User: The target is Elongator complex protein 6 from Caenorhabditis.

Target sequence: MIKILKGQEDVFNGLVVCEELGNASSLPMVLHFLSVASTSNQKVTIITSKYTETNYKLVCSKAGIRWVPSQINFLEVLQPFGSFDVDVKQMMDDLIEKISGHGASVILFDDASLFEQLGAKPVDVVIFLHKIYSHLKKSIAESSVLFAPFSICSTASTLLQTRCRVFVQMTPVGHGFGKDASSKAVFTIRSQSGPTTKKGILLSGERTINGSWVSVE

Starting minibinder: DIMEGVRAIRYIIRQLRRRSGPAARATLERTQALLAMFKRYPGADENPDARQVYAEVERAEAEYRRRQ

Predicted complex (target, then binder):
């Protein structure tokens, strides 16, 4: 669990957009939201192109995050047994249908840049994420989050920068190779009083997910 | 559509190049599975972009093995 995000559930309520610069990984944030959802018995939808369900189960087990299959709608978009007959626009429409009516209060992508990389227009990706967000179950009692990390800086992620509750820029620390490699994370958190910035270091080692503030904010 | 398959394979080898440890292993396995399925697609072996992507996969796998 990421300590710098602990107790910040009301801030991370809404659309959270992330850019992975270089080989920095947003996986620690995905696991953080899964950990919170597991503790709170929230329904989760995971849309994945980078990791398999087996990978997530293993990483959750190592991080002490309980995998609750009855609460998780797991959607692999590049499955080995899938078809290349569906274009990217149809893929996005099918995902909206699969998410519709599930009632998830936590919706996590492992890479929202997939759709542009498969040829989708940036504006269509923004519309798609807005439609996904409209299906997010919201309540006062629980944090509700749509997490959209981008493995590239893209036109869509740039357009979303000013239209999200939290924008996260992740950069590698050092060369990004070696045990317990870490990433810097710069969070721009929007509220009615304007944006505030928080900085942290996220440890992305094989067995640990930790975070610490590098500033007091 | 052959070009959608090419784009998907190129996407996943980009992810393979960015990862290490168990995540890289999982991405390699997914790359191999997607390539095997793509090779069964009609006309894939005759398409110039498909032939290029086969070479791109071989290169990405070689880079992965050097990192081990």
């Amino acid at each position: 669990m990421i300590k710098i995000l602990k107790g910040q559930e009301d801030v991370f309520n809404g659309l959270v957009v992330c850019e992975e610069l270089g080989n920095a990984s947003s996986l620690p944030m995905v696991l953080h939201f899964l950990s919170v959802a597991s503790t709170s018995n929230q329904k989760v939808t995971i849309i994945t192109s980078k990791y398999t369900e087996t990978n997530y189960k293993l990483v959750c087990s190592k991080a002490g995050i309980r995998w609750v299959p009855s609460q998780i709608n797991f959607l692999e978009v590049l499955q080995p047994f899938g078809s290349f007959d569906v274009d990217v626009k149809q893929m996005m429409d099918d995902l909206i249908e699969k998410i519709s009516g599930h009632g998830a209060s936590v919706i996590l992508f492992d890479d929202a840049s997939l759709f542009e990389q498969l040829g989708a227009k940036p504006v269509d990706v923004v519309i798609f994420l807005h439609k996904i967000y409209s299906h997010l179950k919201k309540s006062i009692a629980e944090s509700s989050v749509l997490f959209a990390p981008f493995s590239i800086c893209s036109t869509a992620s740039t357009l979303l920068q000013t239209r999200c509750r939290v924008f996260v820029q992740m950069t590698p620390v050092g060369h990004g190779f070696g045990k317990d490699a870490s990433s810097k994370a710069v969070f721009t958190i929007r509220s009615q009083s304007g944006p505030t910035t928080k900085k942290g270091i996220l440890l992305s080692g094989e067995r640990t997910i930790n975070g610490s503030w590098v500033s007091v904010e | 559509d052959i070009m959608e398959g090419v784009r998907a394979i190129r996407y996943i080898i980009r992810q393979l190049r960015r990862r290490s440890g168990p995540a890289a292993r999982a991405t390699l396995e997914r790359t191999q599975a997607l390539l095997a399925m793509f090779k069964r697609y009609p006309g894939a072996d005759e398409n110039p972009d498909a032939r290029q992507v086969y070479a791109e996969v071989e290169r990405a796998e070689a880079e992965y093995r050097r990192r081990q």

Reply: All structures and rankings here come from predictions of the interface, not from measurements.

User: What does the binder substitution Phe38Asp do?

Reply: Phe38, in the binder's second helix, rests against target Phe84. The substitution is computed to be unfavorable, so the starting design remains the parent, meaning the best design so far. The variant cannot be placed reliably, but a short, charged side chain is probably a poor partner for an aromatic ring.

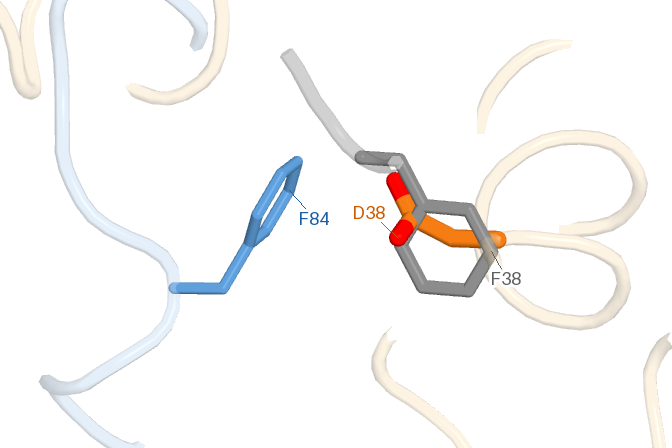
Phe38Asp overlaid on the parent's pose near target Phe84, with the old side chain gray, the new one orange and target residues blue. Dashes in these pictures mark polar contacts in a single prediction; the text goes by what most predictions agree on, which may be fewer bonds.

User: What about Gln15Phe, in the first helix?

Reply: Gln15 lies against target Lys50 and hydrogen-bonds to target Ser151. This trial ranks worse. Its binding geometry is uncertain, though a bulky ring with no polar group may not suit these polar neighbors.

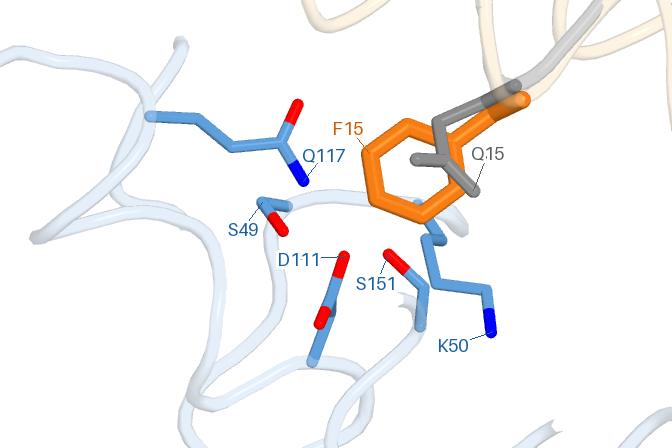
Gln15Phe overlaid on the parent's pose, near target Lys50, Gln117 and Ser151.

User: How does Tyr11His fare?

Reply: Tyr11, in the first helix, hydrogen-bonds to target Ser49 and Asp111 and nestles among target Leu78, Leu114 and Gln117. Histidine is predicted to be very harmful. No dependable pose emerges; the smaller ring probably cannot both cover the leucines and reach the polar partners.

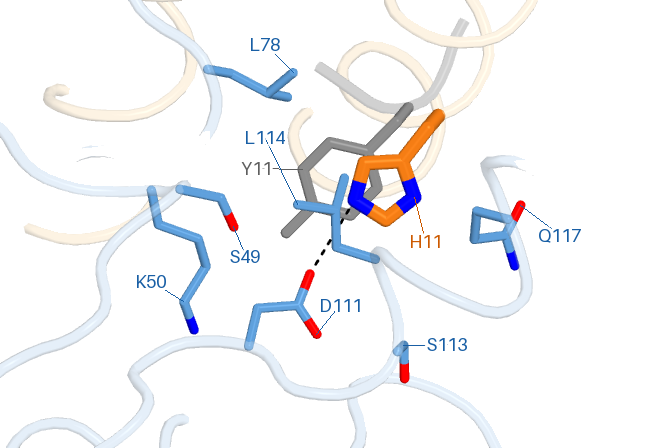
Tyr11His with target Ser49, Leu78, Asp111 and Leu114.

User: And Tyr11Gly?

Reply: This removes the side chain that spans those polar and nonpolar target residues. It ranks far worse, also with no reliable placement. Glycine may loosen the helix, but the histidine result suggests that losing tyrosine's fit is costly in itself.

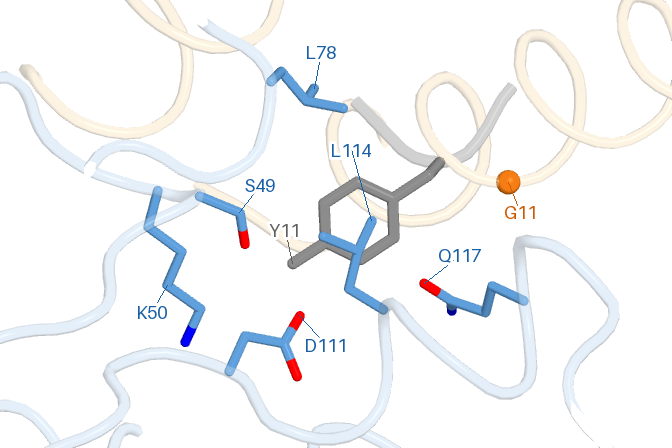
Tyr11Gly with target Ser49, Leu78, Asp111 and Gln117.

User: What happens with Gln15Ala?

Reply: The glutamine that reaches target Lys50 and Ser151 shrinks to a methyl group. The result is computed to be unfavorable, and the new contacts are uncertain. Since alanine suits helices, lost side-chain interactions are the likelier cause.

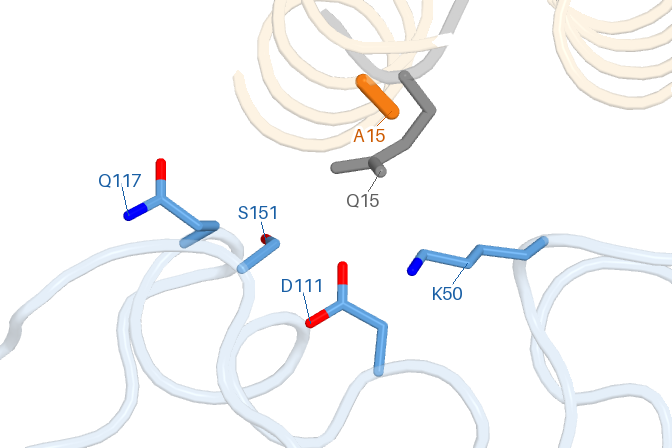
Gln15Ala with target Lys50, Asp111, Gln117 and Ser151.

User: And Gln15Gly?

Reply: Here no side chain remains to meet target Lys50 or Ser151. The variant ranks worse and has no trustworthy pose. With phenylalanine, alanine and glycine all set aside, this position seems to favor glutamine's combination of length and polarity.

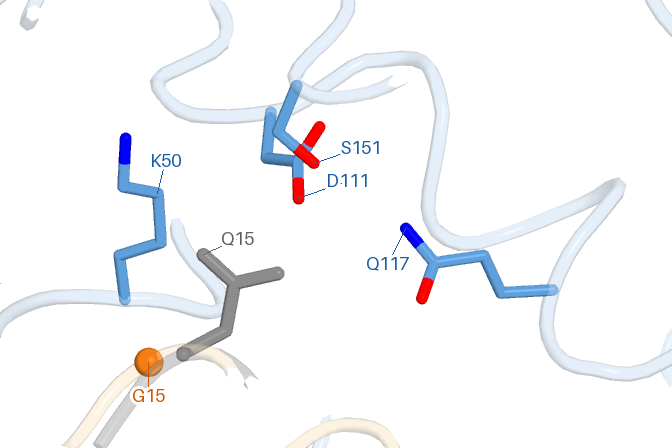
Gln15Gly with target Lys50, Asp111, Gln117 and Ser151.

User: What does Leu34Phe do in the second helix?

Reply: Leu34 only grazes target Gln79, Pro80 and Phe84. The substitution is predicted to be helpful, and this variant becomes the parent. Phe34 presses against those residues and target Leu78, so the larger ring probably fills a mostly nonpolar space that leucine leaves open.

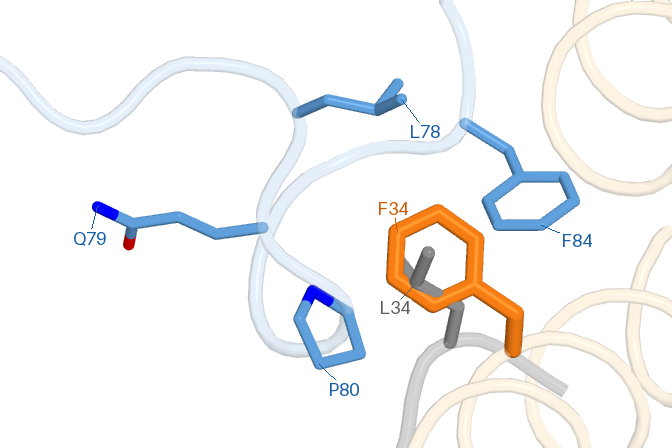
Leu34Phe with target Leu78, Gln79, Pro80 and Phe84.

User: What about Asp1Ser, at the binder's N-terminus?

Reply: In the parent, Asp1 makes a backbone hydrogen bond with target Asp85. Serine ranks better and is carried forward with Phe34. Ser1 bonds backbone to backbone with target Phe84, while binder Glu4 moves its packing and hydrogen bond from target Val86 to Asp87, and binder Ala33 leaves target Pro80. Removing a negative charge beside this acidic target loop may account for the gain.

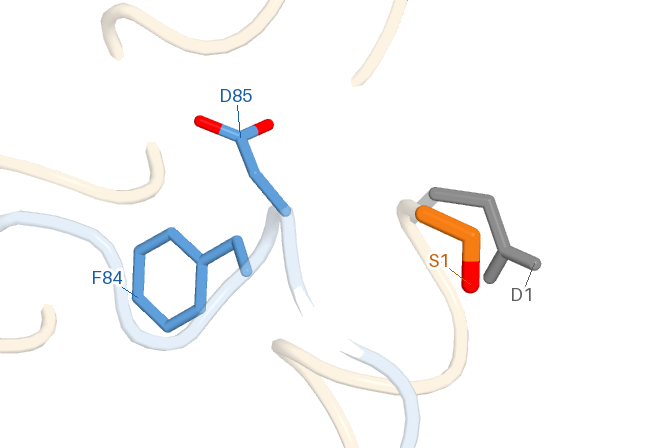
Asp1Ser with target Phe84 and Asp85.

User: How does Phe38Gln compare with that parent?

Reply: Phe38 still leans on target Phe84. Replacing it is computed to be strongly unfavorable. Gln38 touches the same ring, but the binder shifts and its Glu4 loses contact with target Asp87. Together with the aspartate trial, this suggests that a polar side chain cannot stand in for the aromatic one, even when it reaches the same partner.

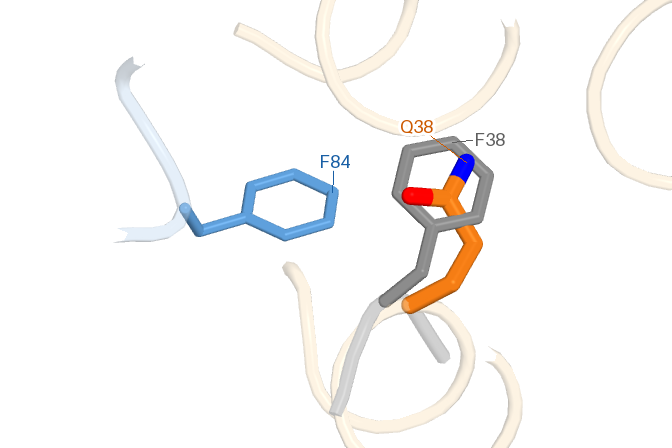
Phe38Gln with target Phe84.

User: What about Ser20Glu, in the loop between the helices?

Reply: Ser20 sits against target Phe177. Glutamate is predicted to be harmful, so serine stays. Glu20 only brushes the ring, although binder Ala33 regains target Pro80. A long, charged side chain may settle less easily beside this aromatic surface.

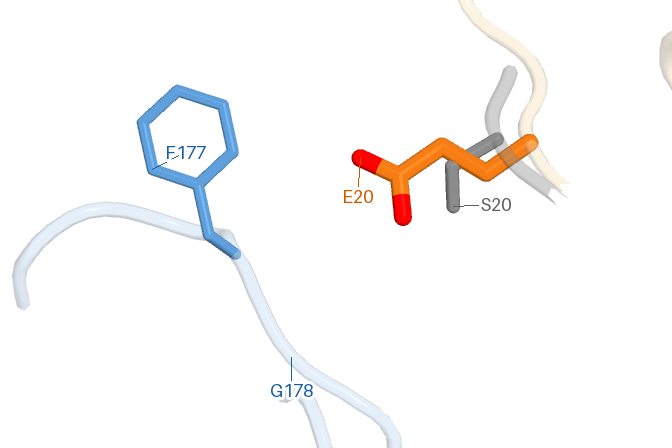
Ser20Glu with target Phe177 and Gly178.

User: What does Ala8Phe do in the first helix?

Reply: Ala8 only grazes target Leu78, Phe84 and Leu118. The variant ranks far worse. Phe8 packs against all of them, while binder Glu4 loses its hydrogen bond to the backbone of target Asp87. The added packing does not explain the drop; perhaps the ring crowds the interface.

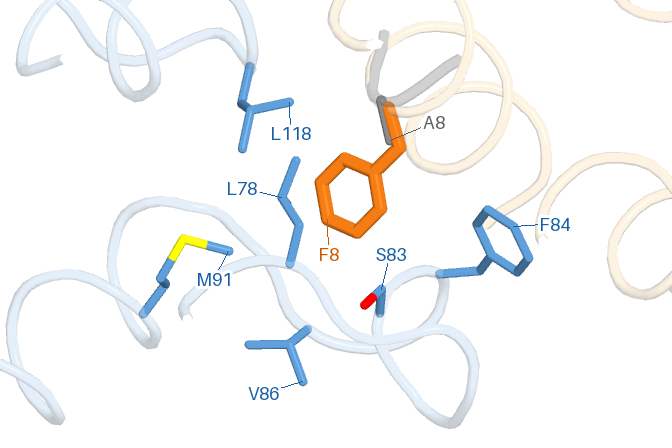
Ala8Phe with target Leu78, Phe84 and Leu118.

User: What does Tyr11His do with Ser1 and Phe34 present?

Reply: Tyr11 still bonds to target Ser49 and Asp111 and lies against the nearby leucines. Histidine is again computed to be highly unfavorable, with no credible pose. The gains elsewhere apparently cannot compensate for losing tyrosine.

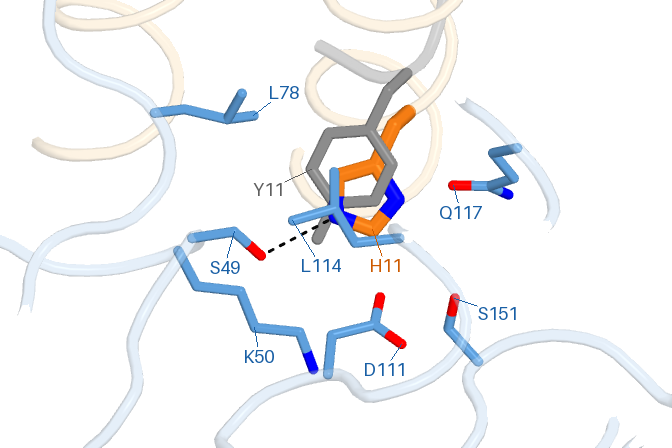
Tyr11His with target Ser49, Leu78, Asp111 and Leu114.

User: How about Arg19Gln, in the connecting loop?

Reply: Arg19 hydrogen-bonds to the backbone of target Lys50 and lies along that residue and target Tyr51. Glutamine is computed to be favorable and joins the parent. It keeps the hydrogen bond, probably benefiting from having no positive charge beside the lysine. Binder Pro22 and Ala23 gain contact with target Leu58 and Tyr51, respectively. Farther away, binder Ser1 loses its bond to target Phe84, and binder Glu4 returns from target Asp87 to Val86.

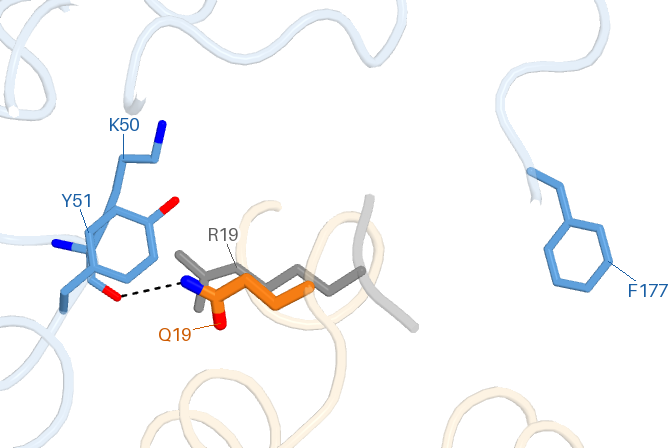
Arg19Gln with target Lys50, Tyr51 and Phe177.

User: What happens with Glu4Leu, in the first helix?

Reply: Glu4 touches target Val86, close to the like charges of target Asp85 and Asp87. Leucine is predicted to be harmless but ranks about the same, so the parent is kept. Leu4 meets target Leu118, and binder Ser1 recovers its backbone bond with target Phe84. These gains and the charge relief may simply offset the lost Val86 contact.

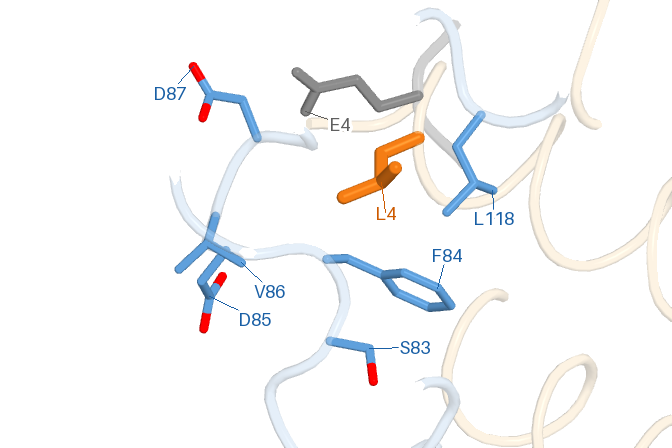
Glu4Leu with target Asp85, Val86, Asp87 and Leu118.

User: And Gln19Glu?

Reply: Gln19 hydrogen-bonds to the backbone of target Lys50. Glutamate ranks worse and is not kept. It loses that bond and only skims target Tyr51, while binder Pro22 and Ala23 lose their packing. New contacts elsewhere, including binder Arg14 with target Ile152 and binder Arg18 with target Ser151, do not make up the difference. Position 19 likely needs a hydrogen-bond donor, which the arginine and glutamine side chains offer and glutamate's lacks.

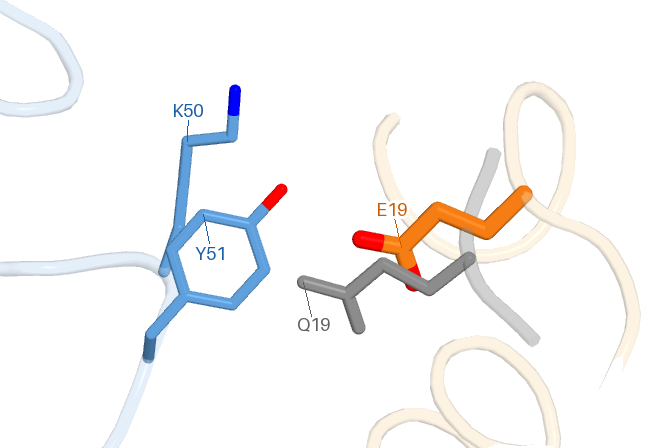
Gln19Glu with target Lys50 and Tyr51.

User: Which design ranks best overall?

Reply: The one carrying Asp1Ser, Arg19Gln and Leu34Phe ranks far better than the start, and its interface is predicted with confidence.

Its sequence: SIMEGVRAIRYIIRQLRRQSGPAARATLERTQAFLAMFKRYPGADENPDARQVYAEVERAEAEYRRRQ

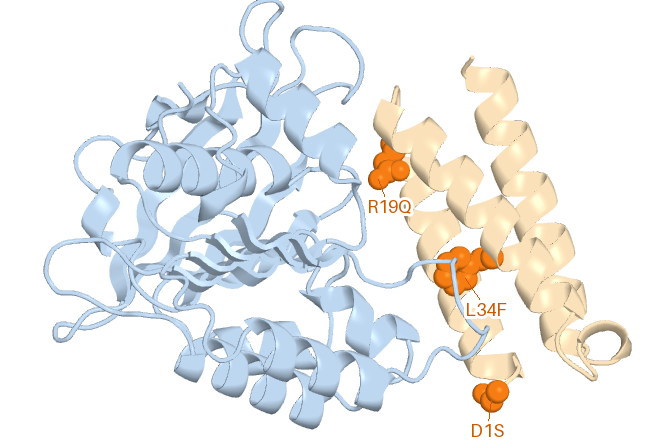
The whole final complex, with the target pale blue, the binder pale orange and the side chains of Ser1, Gln19 and Phe34 as orange spheres.

User: What does this target want from a binder?

Reply: On the binder's first helix, the predictions favor tyrosine at 11, bonding to target Ser49 and Asp111 while covering Leu78 and Leu114, and glutamine at 15 beside target Lys50. Binder Arg14 adds a modelled hydrogen bond to target Gln117, and binder Arg18 a salt bridge to target Glu20, though neither is varied here.

On the second helix, they favor phenylalanines at 34 and 38 against the target loop running from Leu78 to Phe84. In the binder's loops, they prefer a neutral hydrogen-bond donor at 19 and small, uncharged serines at 1 and 20. Position 4 accepts either glutamate or leucine.

The predictions argue against acidic side chains at binder positions 1, 19, 20 and 38, glutamine at 38, shrinking Tyr11 or removing the amide of Gln15. Added bulk depends on the site: phenylalanine is favored at 34, but position 8 appears better left small.